# Designing a minibinder for RNA pyrophosphohydrolase

The target is RNA pyrophosphohydrolase from Rickettsiales, or possibly one domain of it.

Target sequence: MSDLYRLGIGIMMINQNDQVFVAERIKPKGAWQMPQGGIDKNESPKKALYREAMEEMGTNNFSIITESKNWYQYDFPLIYQNKWFNGKYRGQKQKWFLLKFLGDDNEININLYTPEFADWKWIDINKLENIIVDFKKSMYKKFQMNLRK

Starting binder: MLEEIEYVLDLLAEVYQAFDAGDKEKVEETIEKAKEAVKEIGWEDLIGIMDAFEKVDLNNESAFEDAVMKMQDYFLVALEYEEAKEAQ

Computed backbone of the complex, before any changes:
Amino acid sequence: MSDLYRLGIGIMMINQNDQVFVAERIKPKGAWQMPQGGIDKNESPKKALYREAMEEMGTNNFSIITESKNWYQYDFPLIYQNKWFNGKYRGQKQKWFLLKFLGDDNEININLYTPEFADWKWIDINKLENIIVDFKKSMYKKFQMNLRK
Amino acid sequence: MLEEIEYVLDLLAEVYQAFDAGDKEKVEETIEKAKEAVKEIGWEDLIGIMDAFEKVDLNNESAFEDAVMKMQDYFLVALEYEEAKEAQ
């Protein structure tokens, strides 16, 4: 079928205590994730980063520590690959950014635009695997391993 | 609940199919079906997100594809979460 992937970015934002920003979906309860979104046509990954950060966290007050060299990809479930987008895409691939938050917590606003999240918090990086949904864990583990390099 | 989430995902695939066919009325009708399915699940809190999805400019192909992808990802995560609960 198609070998195309829809392009996106992911955000791993840490505070001064090396805790990671996560947001809880409105439904189901307990489904936490790091922010992520698509790259628009003619948009660079960095431009998408600033747009998605404002849309999902309500702030651009951060510095970029690392933009991933690799794209981290996942395939859509097989049963959907031929249905979704009329089979145009096999899955998604994402550039991931490690960010250092430079502001105060009151600058974070998950309700600034159309809200996707019910809550947010800082968690220790060691607890991140416990809350990431299964189909994204492989991608997250690969990104985390590359950060140690 | 798995069947209900799968139905929403099927409707989201149909939304894109209607969009790709240039059938704007079908896009709107199918989004409304998805909203009703979400209400029947008892997830009324999500209707705000779906209202915003409904307002995406259909003349902006890139924005519409991104909106469809975000909705599909949202319900795919929900499906996986429910599958994990039922496997327990």

The target's site includes an aromatic patch (F76, Y80, W84, F85, Y89), an acidic cluster (E52, E55, E56, E116), a loop bearing D40 and K41, and a stretch from R25 to P28 near F135.

All structures and outcomes here are model predictions, plausible but untested by experiment. Each mutant is made from, and compared with, the template: the best design so far.

## Binder helix 4 and its neighbours

Q: Predict the consequence of S62->Q with Y74->E for target engagement.

A: Probably no change in modelled engagement, so the template stays. Binder Q62 trades a hydrogen bond to target K41's backbone for contact with D40. Binder E74 gives up aromatic packing but forms a salt bridge with target R25, which may compensate.

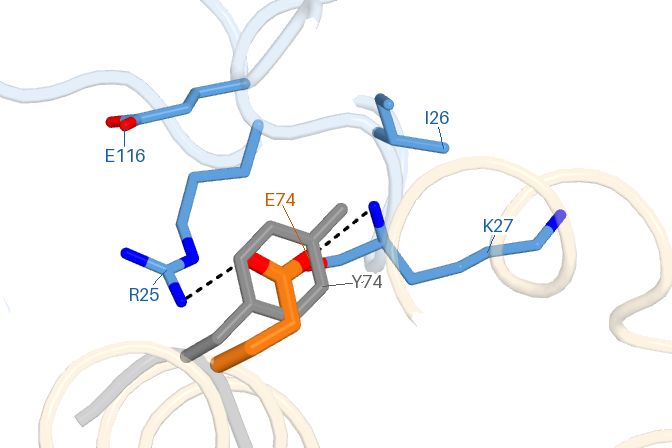
Y74->E, with the old side chain gray, the new one orange, and target R25, I26, K27 and E116 blue. Each close-up shows one of several predicted models, with close polar atoms joined by dashes; only those that persist from model to model count as bonds in the text.

Q: Is the S62->D mutant predicted to bind more strongly?

A: Yes, predicted binding strengthens, and this becomes the template. Binder D62 keeps the hydrogen bond to target K41's backbone and rests against D40 and K41, while binder E61 gains a salt bridge to that lysine. These gains apparently outweigh repulsion from target D40.

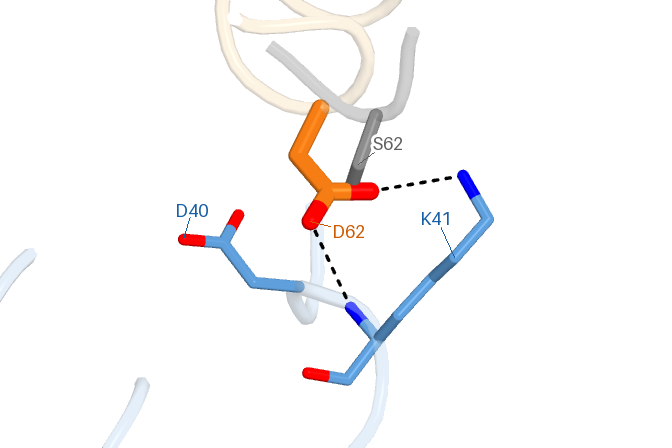
S62->D beside target D40 and K41.

Q: Does L9->F with V77->I do anything to binding at all?

A: Yes, it greatly weakens predicted binding. Binder F9 still meets target Y80 and W84, and binder I77 still meets target R25, P28, V133 and F135. The added bulk may fit poorly, but these unchanged partners leave the loss unexplained.

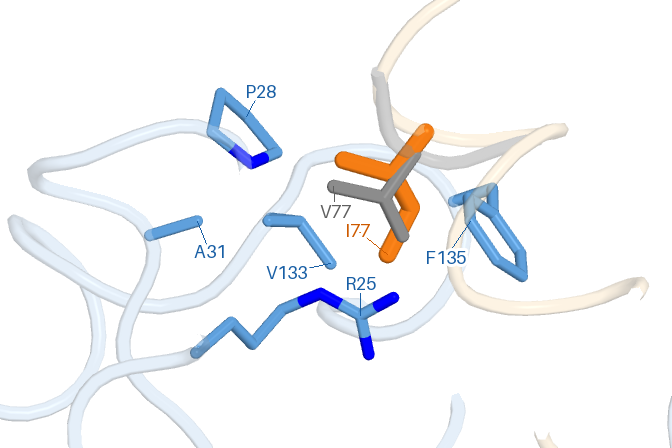
V77->I among target R25, P28, V133 and F135.

Q: Is D10->Y with D62->E likely to harm binding?

A: Yes, harm is predicted. Binder position 10 loses its salt bridge to target K83, and the tyrosine finds no lasting partner. Binder E62 keeps target K41 but leaves D40. Either change could contribute.

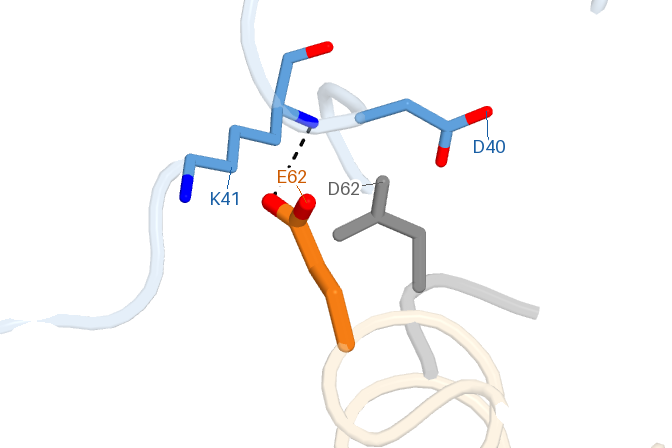
D62->E beside target D40 and K41.

Q: Please excuse the basic question, but what does L46->Q with D73->E do to affinity?

A: It reduces predicted affinity. Polar binder Q46 loses leucine's hydrophobic contact with target I26. The longer binder E73 hydrogen-bonds to target Y74 and Q92 and stays paired with K136, but gives up R25.

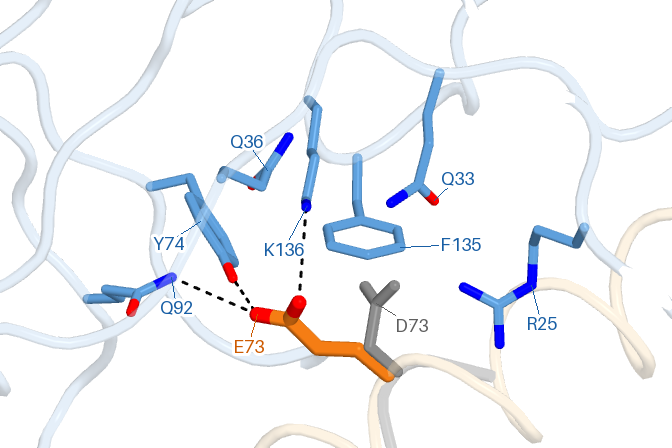
D73->E among target R25, Y74, Q92 and K136.

Q: Predict how K70->I with E80->I affects engagement.

A: Much weaker engagement is expected, and the binder cannot be placed reliably. In the template, binder K70 pairs with target E52, E56 and E116, while binder E80 touches target F135. Removing the positive charge from that acidic cluster is a plausible cause, though it is not tested alone.

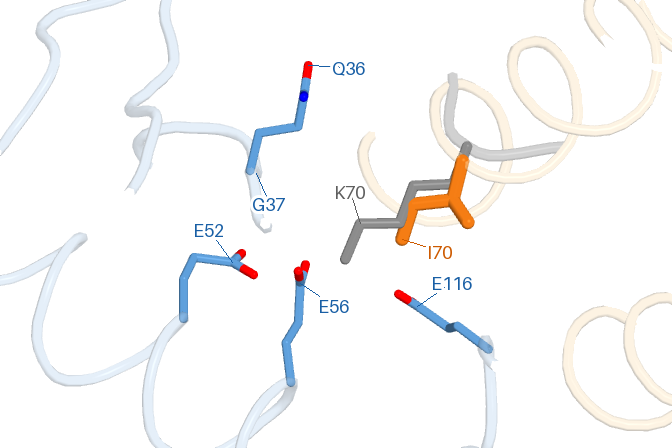
K70->I overlaid on the template's pose, near target E52, E56 and E116.

## Along the target's loops

Q: Is the mutant with E6->A and Y16->D predicted to bind more strongly?

A: No, it is predicted to bind more weakly. Binder position 6 only grazes target Y80 either way. Binder D16 contacts target W84 and F85 but loses tyrosine's hydrogen bond to K88, and a charge may suit this aromatic surface less than a ring does.

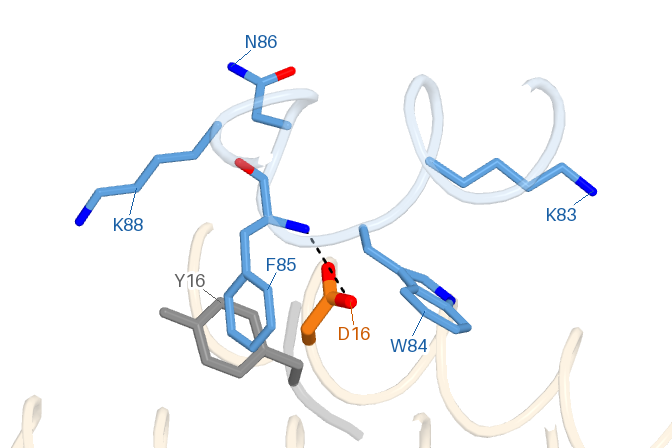
Y16->D near target W84, F85 and K88.

Q: Does D62->E alone do anything to binding?

A: Yes, it weakens computed binding. Binder E62 loses contact with target D40, and binder E61 loses its salt bridge to target K41. The charge is unchanged, so the extra length is probably responsible.

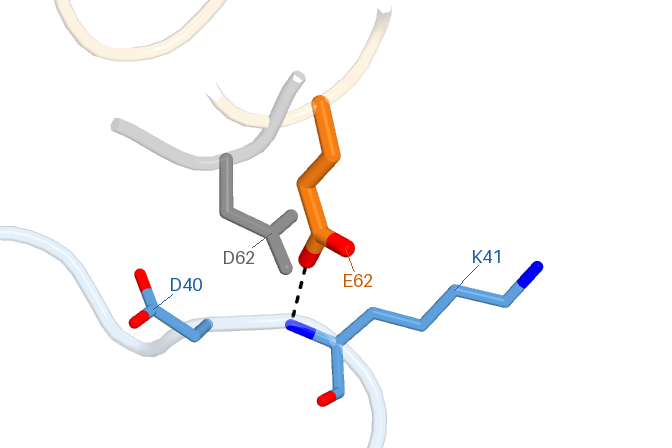
D62->E with target D40 and K41.

Q: Is D62->E with L76->G likely to be harmful?

A: Yes, severe harm is predicted. Binder E62 touches target D40 and K41 here, but binder G76 loses all of leucine's packing against target P77, Y80, W84 and F135. Since D62->E alone costs less, the further loss points to glycine, which removes hydrophobic surface and can loosen a helix.

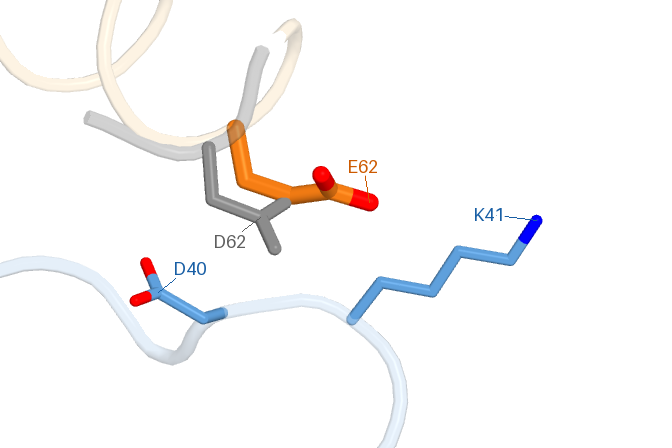
D62->E next to target D40 and K41.

Q: What does Y74->W do to affinity for the target?

A: It lowers modelled affinity. Binder W74 spreads over target R25, I26, K27 and E116, but loses tyrosine's hydrogen bonds to the target backbone at I26 and K27. Broader packing apparently cannot replace them.

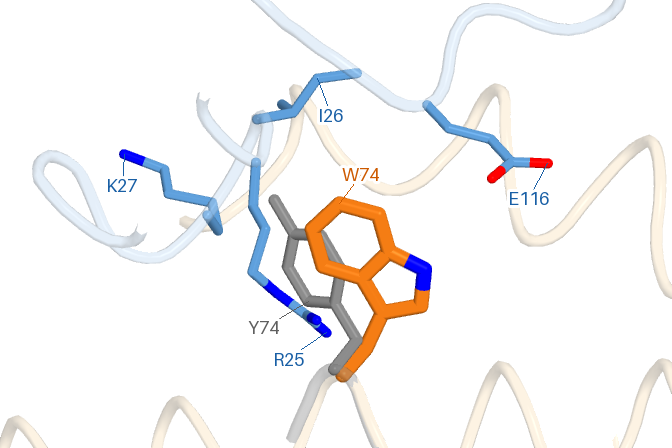
Y74->W among target R25, I26, K27 and E116.

Q: Predict the consequence of D62->I with K70->R.

A: Weaker engagement is expected. Binder R70 retains the salt bridges to target E52, E56 and E116. Binder I62 still touches target K41 but loses the hydrogen bond to its backbone. That loss may matter, although arginine's different shape could too.

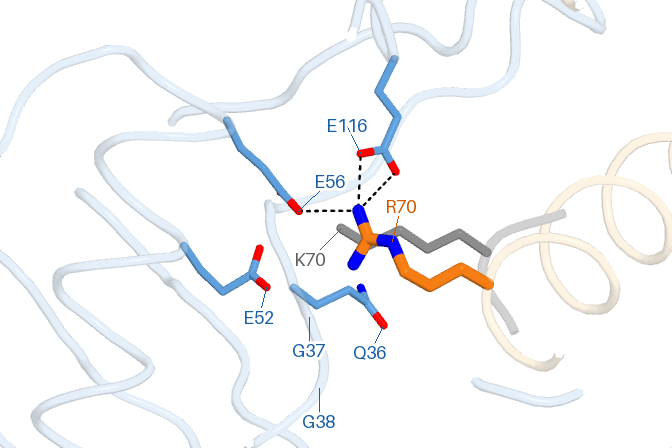
K70->R facing target E52, E56 and E116.

Q: Is the mutant with I49->L and Y81->D predicted to bind more strongly?

A: Yes, it appears stronger in the model, and both changes enter the template. Binder position 49 leaves target I26 and just brushes T114, P115 and E116. Binder D81 keeps target P28 but loses G30 and A31. These sparser contacts do not explain the gain.

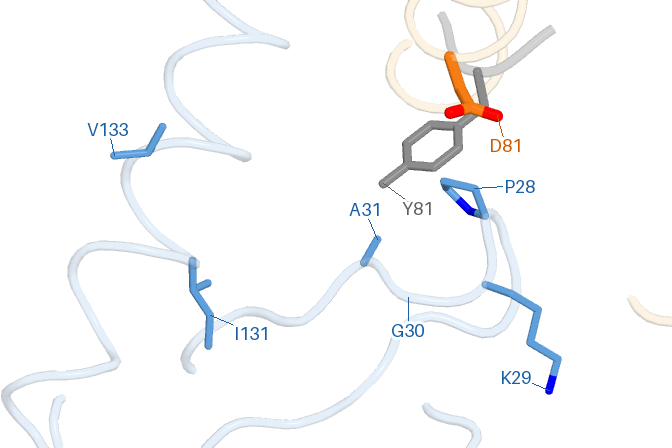
Y81->D near target P28, K29, G30 and A31.

## Around the aromatic patch

Q: Does E6->D with E65->D do anything to binding?

A: Not really: it is predicted to be neutral, and the template stays. The shorter binder D65 keeps its salt bridge to target R6 but loses F85, K88 and Y89. Binder D6 gains a hydrogen bond to target Y80, possibly offsetting this.

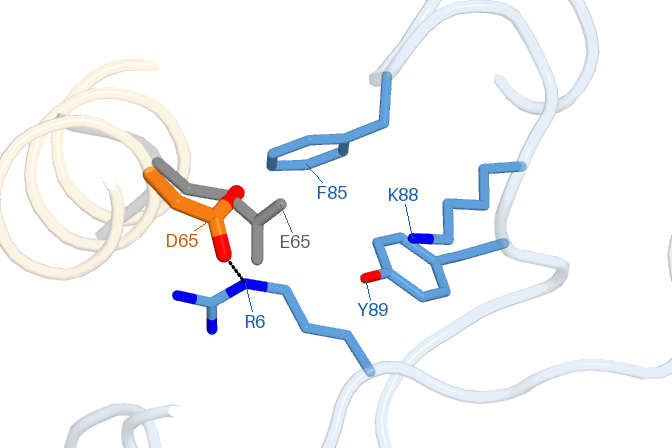
E65->D among target R6, F85, K88 and Y89.

Q: Is Q17->G with Q72->W likely to harm binding?

A: Yes, weaker binding is expected. Binder W72 keeps target W84 but loses F85, so the larger ring adds no partner. Binder position 17 has little target contact either way, though glycine may destabilize its helix.

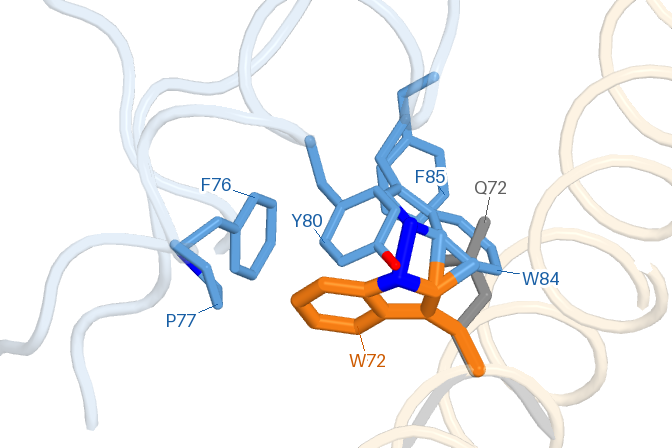
Q72->W beside target Y80, W84 and F85.

Q: Another basic question: what does Q72->V with Y74->V do to affinity?

A: It reduces predicted affinity. Binder V72 loses target F85. Binder V74 merely skims target K27, giving up packing against R25 and hydrogen bonds with R25 and E116. Valine may be too short at either position, and it is a poor helix former.

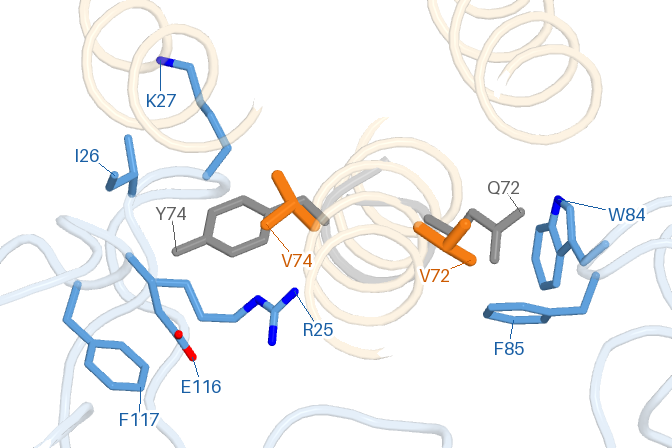
Q72->V and Y74->V with target R25, K27, W84, F85 and E116.

Q: Predict the effect of Y16->V with L49->Q on engagement.

A: Far weaker engagement is predicted, with no dependable bound arrangement. In the template, binder Y16 lies against target F85 and hydrogen-bonds to K88, while binder L49 makes only glancing contact. Losing the tyrosine may matter, but the two effects cannot be separated.

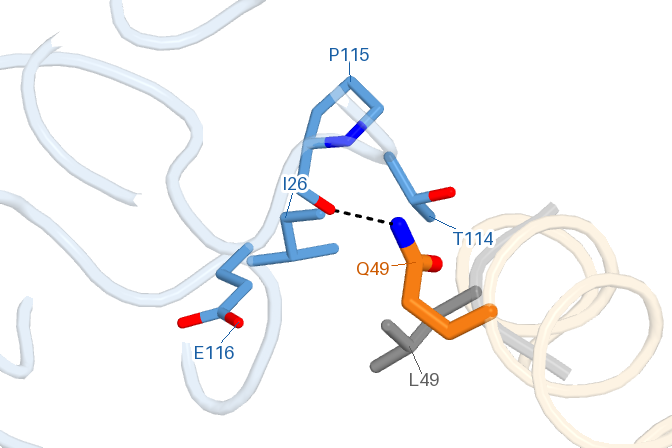
L49->Q near target I26, T114, P115 and E116.

## Near target P28 and F135

Q: Is the mutant with D73->Y and V77->E predicted to bind more strongly?

A: No, predicted binding is far weaker, and the binder's placement is uncertain. The changes remove binder D73's charge pairing with target R25 and put an acid where binder V77 lay against target R25 and P28. Either could disrupt the fit.

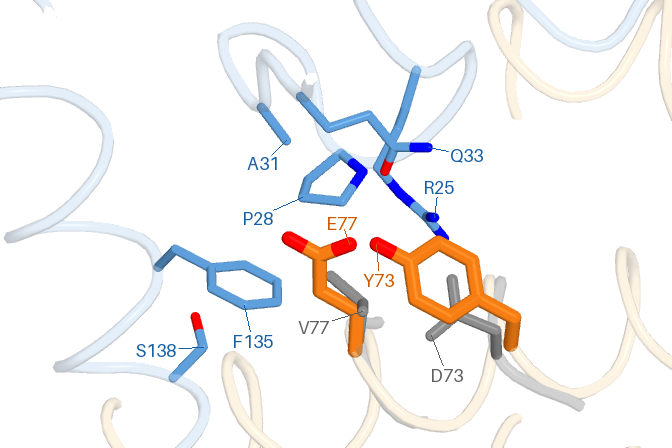
D73->Y and V77->E overlaid on the template's pose, near target R25, P28 and F135.

Q: Does Q17->Y with D81->I do anything to binding?

A: Yes, it sharply weakens computed binding. Binder Y17 gains contacts with target K83 and N86, and binder I81 adds target A31 and V133. However, binder A13 loses target K83, and binder D45 loses its salt bridge to target K27. These exchanges do not clearly explain so large a drop.

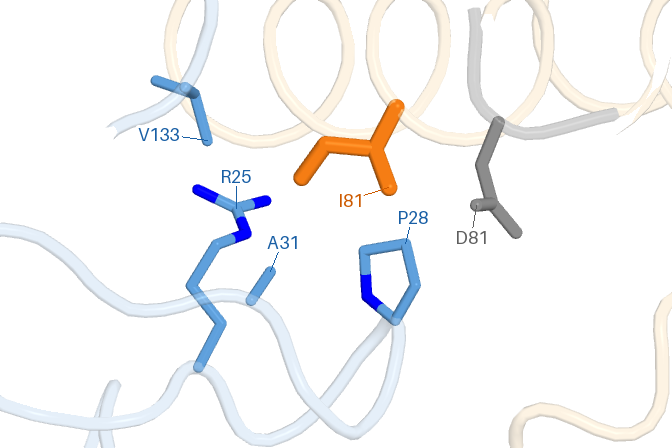
D81->I among target R25, P28, A31 and V133.

Q: Is A78->L with E80->Q likely to harm binding?

A: No, it is predicted to help, and both changes are kept. Neither position had a lasting target contact in the template. Now binder L78 reaches target K27 and P28, and binder Q80 rests on target F135. The added packing may outweigh binder D73's lost salt bridge to target R25.

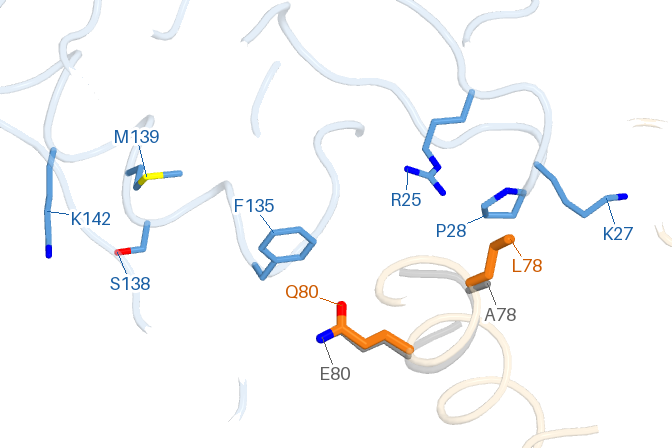
A78->L and E80->Q with target K27, P28 and F135.

## What the target wants from a binder

The best design carries I49->L, S62->D, A78->L, E80->Q and Y81->D. It is predicted to bind far better than the start, with a confidently modelled interface.

Final binder: MLEEIEYVLDLLAEVYQAFDAGDKEKVEETIEKAKEAVKEIGWEDLIGLMDAFEKVDLNNEDAFEDAVMKMQDYFLVLLQDEEAKEAQ

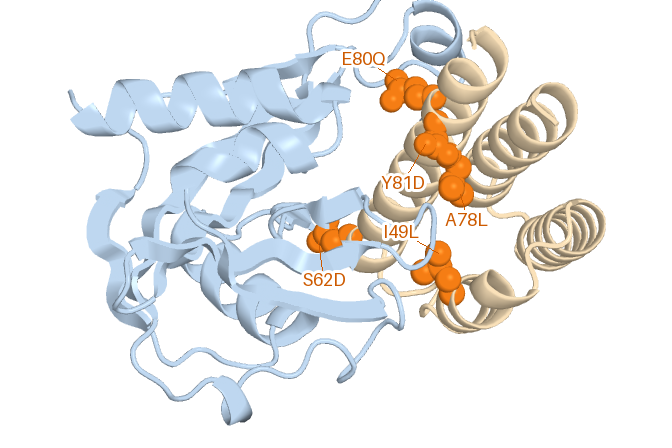
The final complex, with the target pale blue, the binder pale orange and the changed side chains as orange spheres.

The predictions favor an interface carried by binder helix 4, with charges matched to the site: a short acid at 62 beside target K41, acids at 65 and 66 for target R6, a positive side chain at 70 for target E52 and E56, and aspartate at 73 for target K136.

They also favor hydrophobic binder V68, M69 and L76 on the aromatic patch, and tyrosines at binder 16 and 74 that both pack and hydrogen-bond. Binder L78 with Q80, and L49 with D81, are supported only as pairs.

The predictions argue against glutamate at binder 62 and tryptophan at 74. With less certainty, because the changes come in pairs, they disfavor stripping the side chain from binder 76, removing charge at 70 or 73, replacing Y16 or Q72, and adding bulk or charge at 77.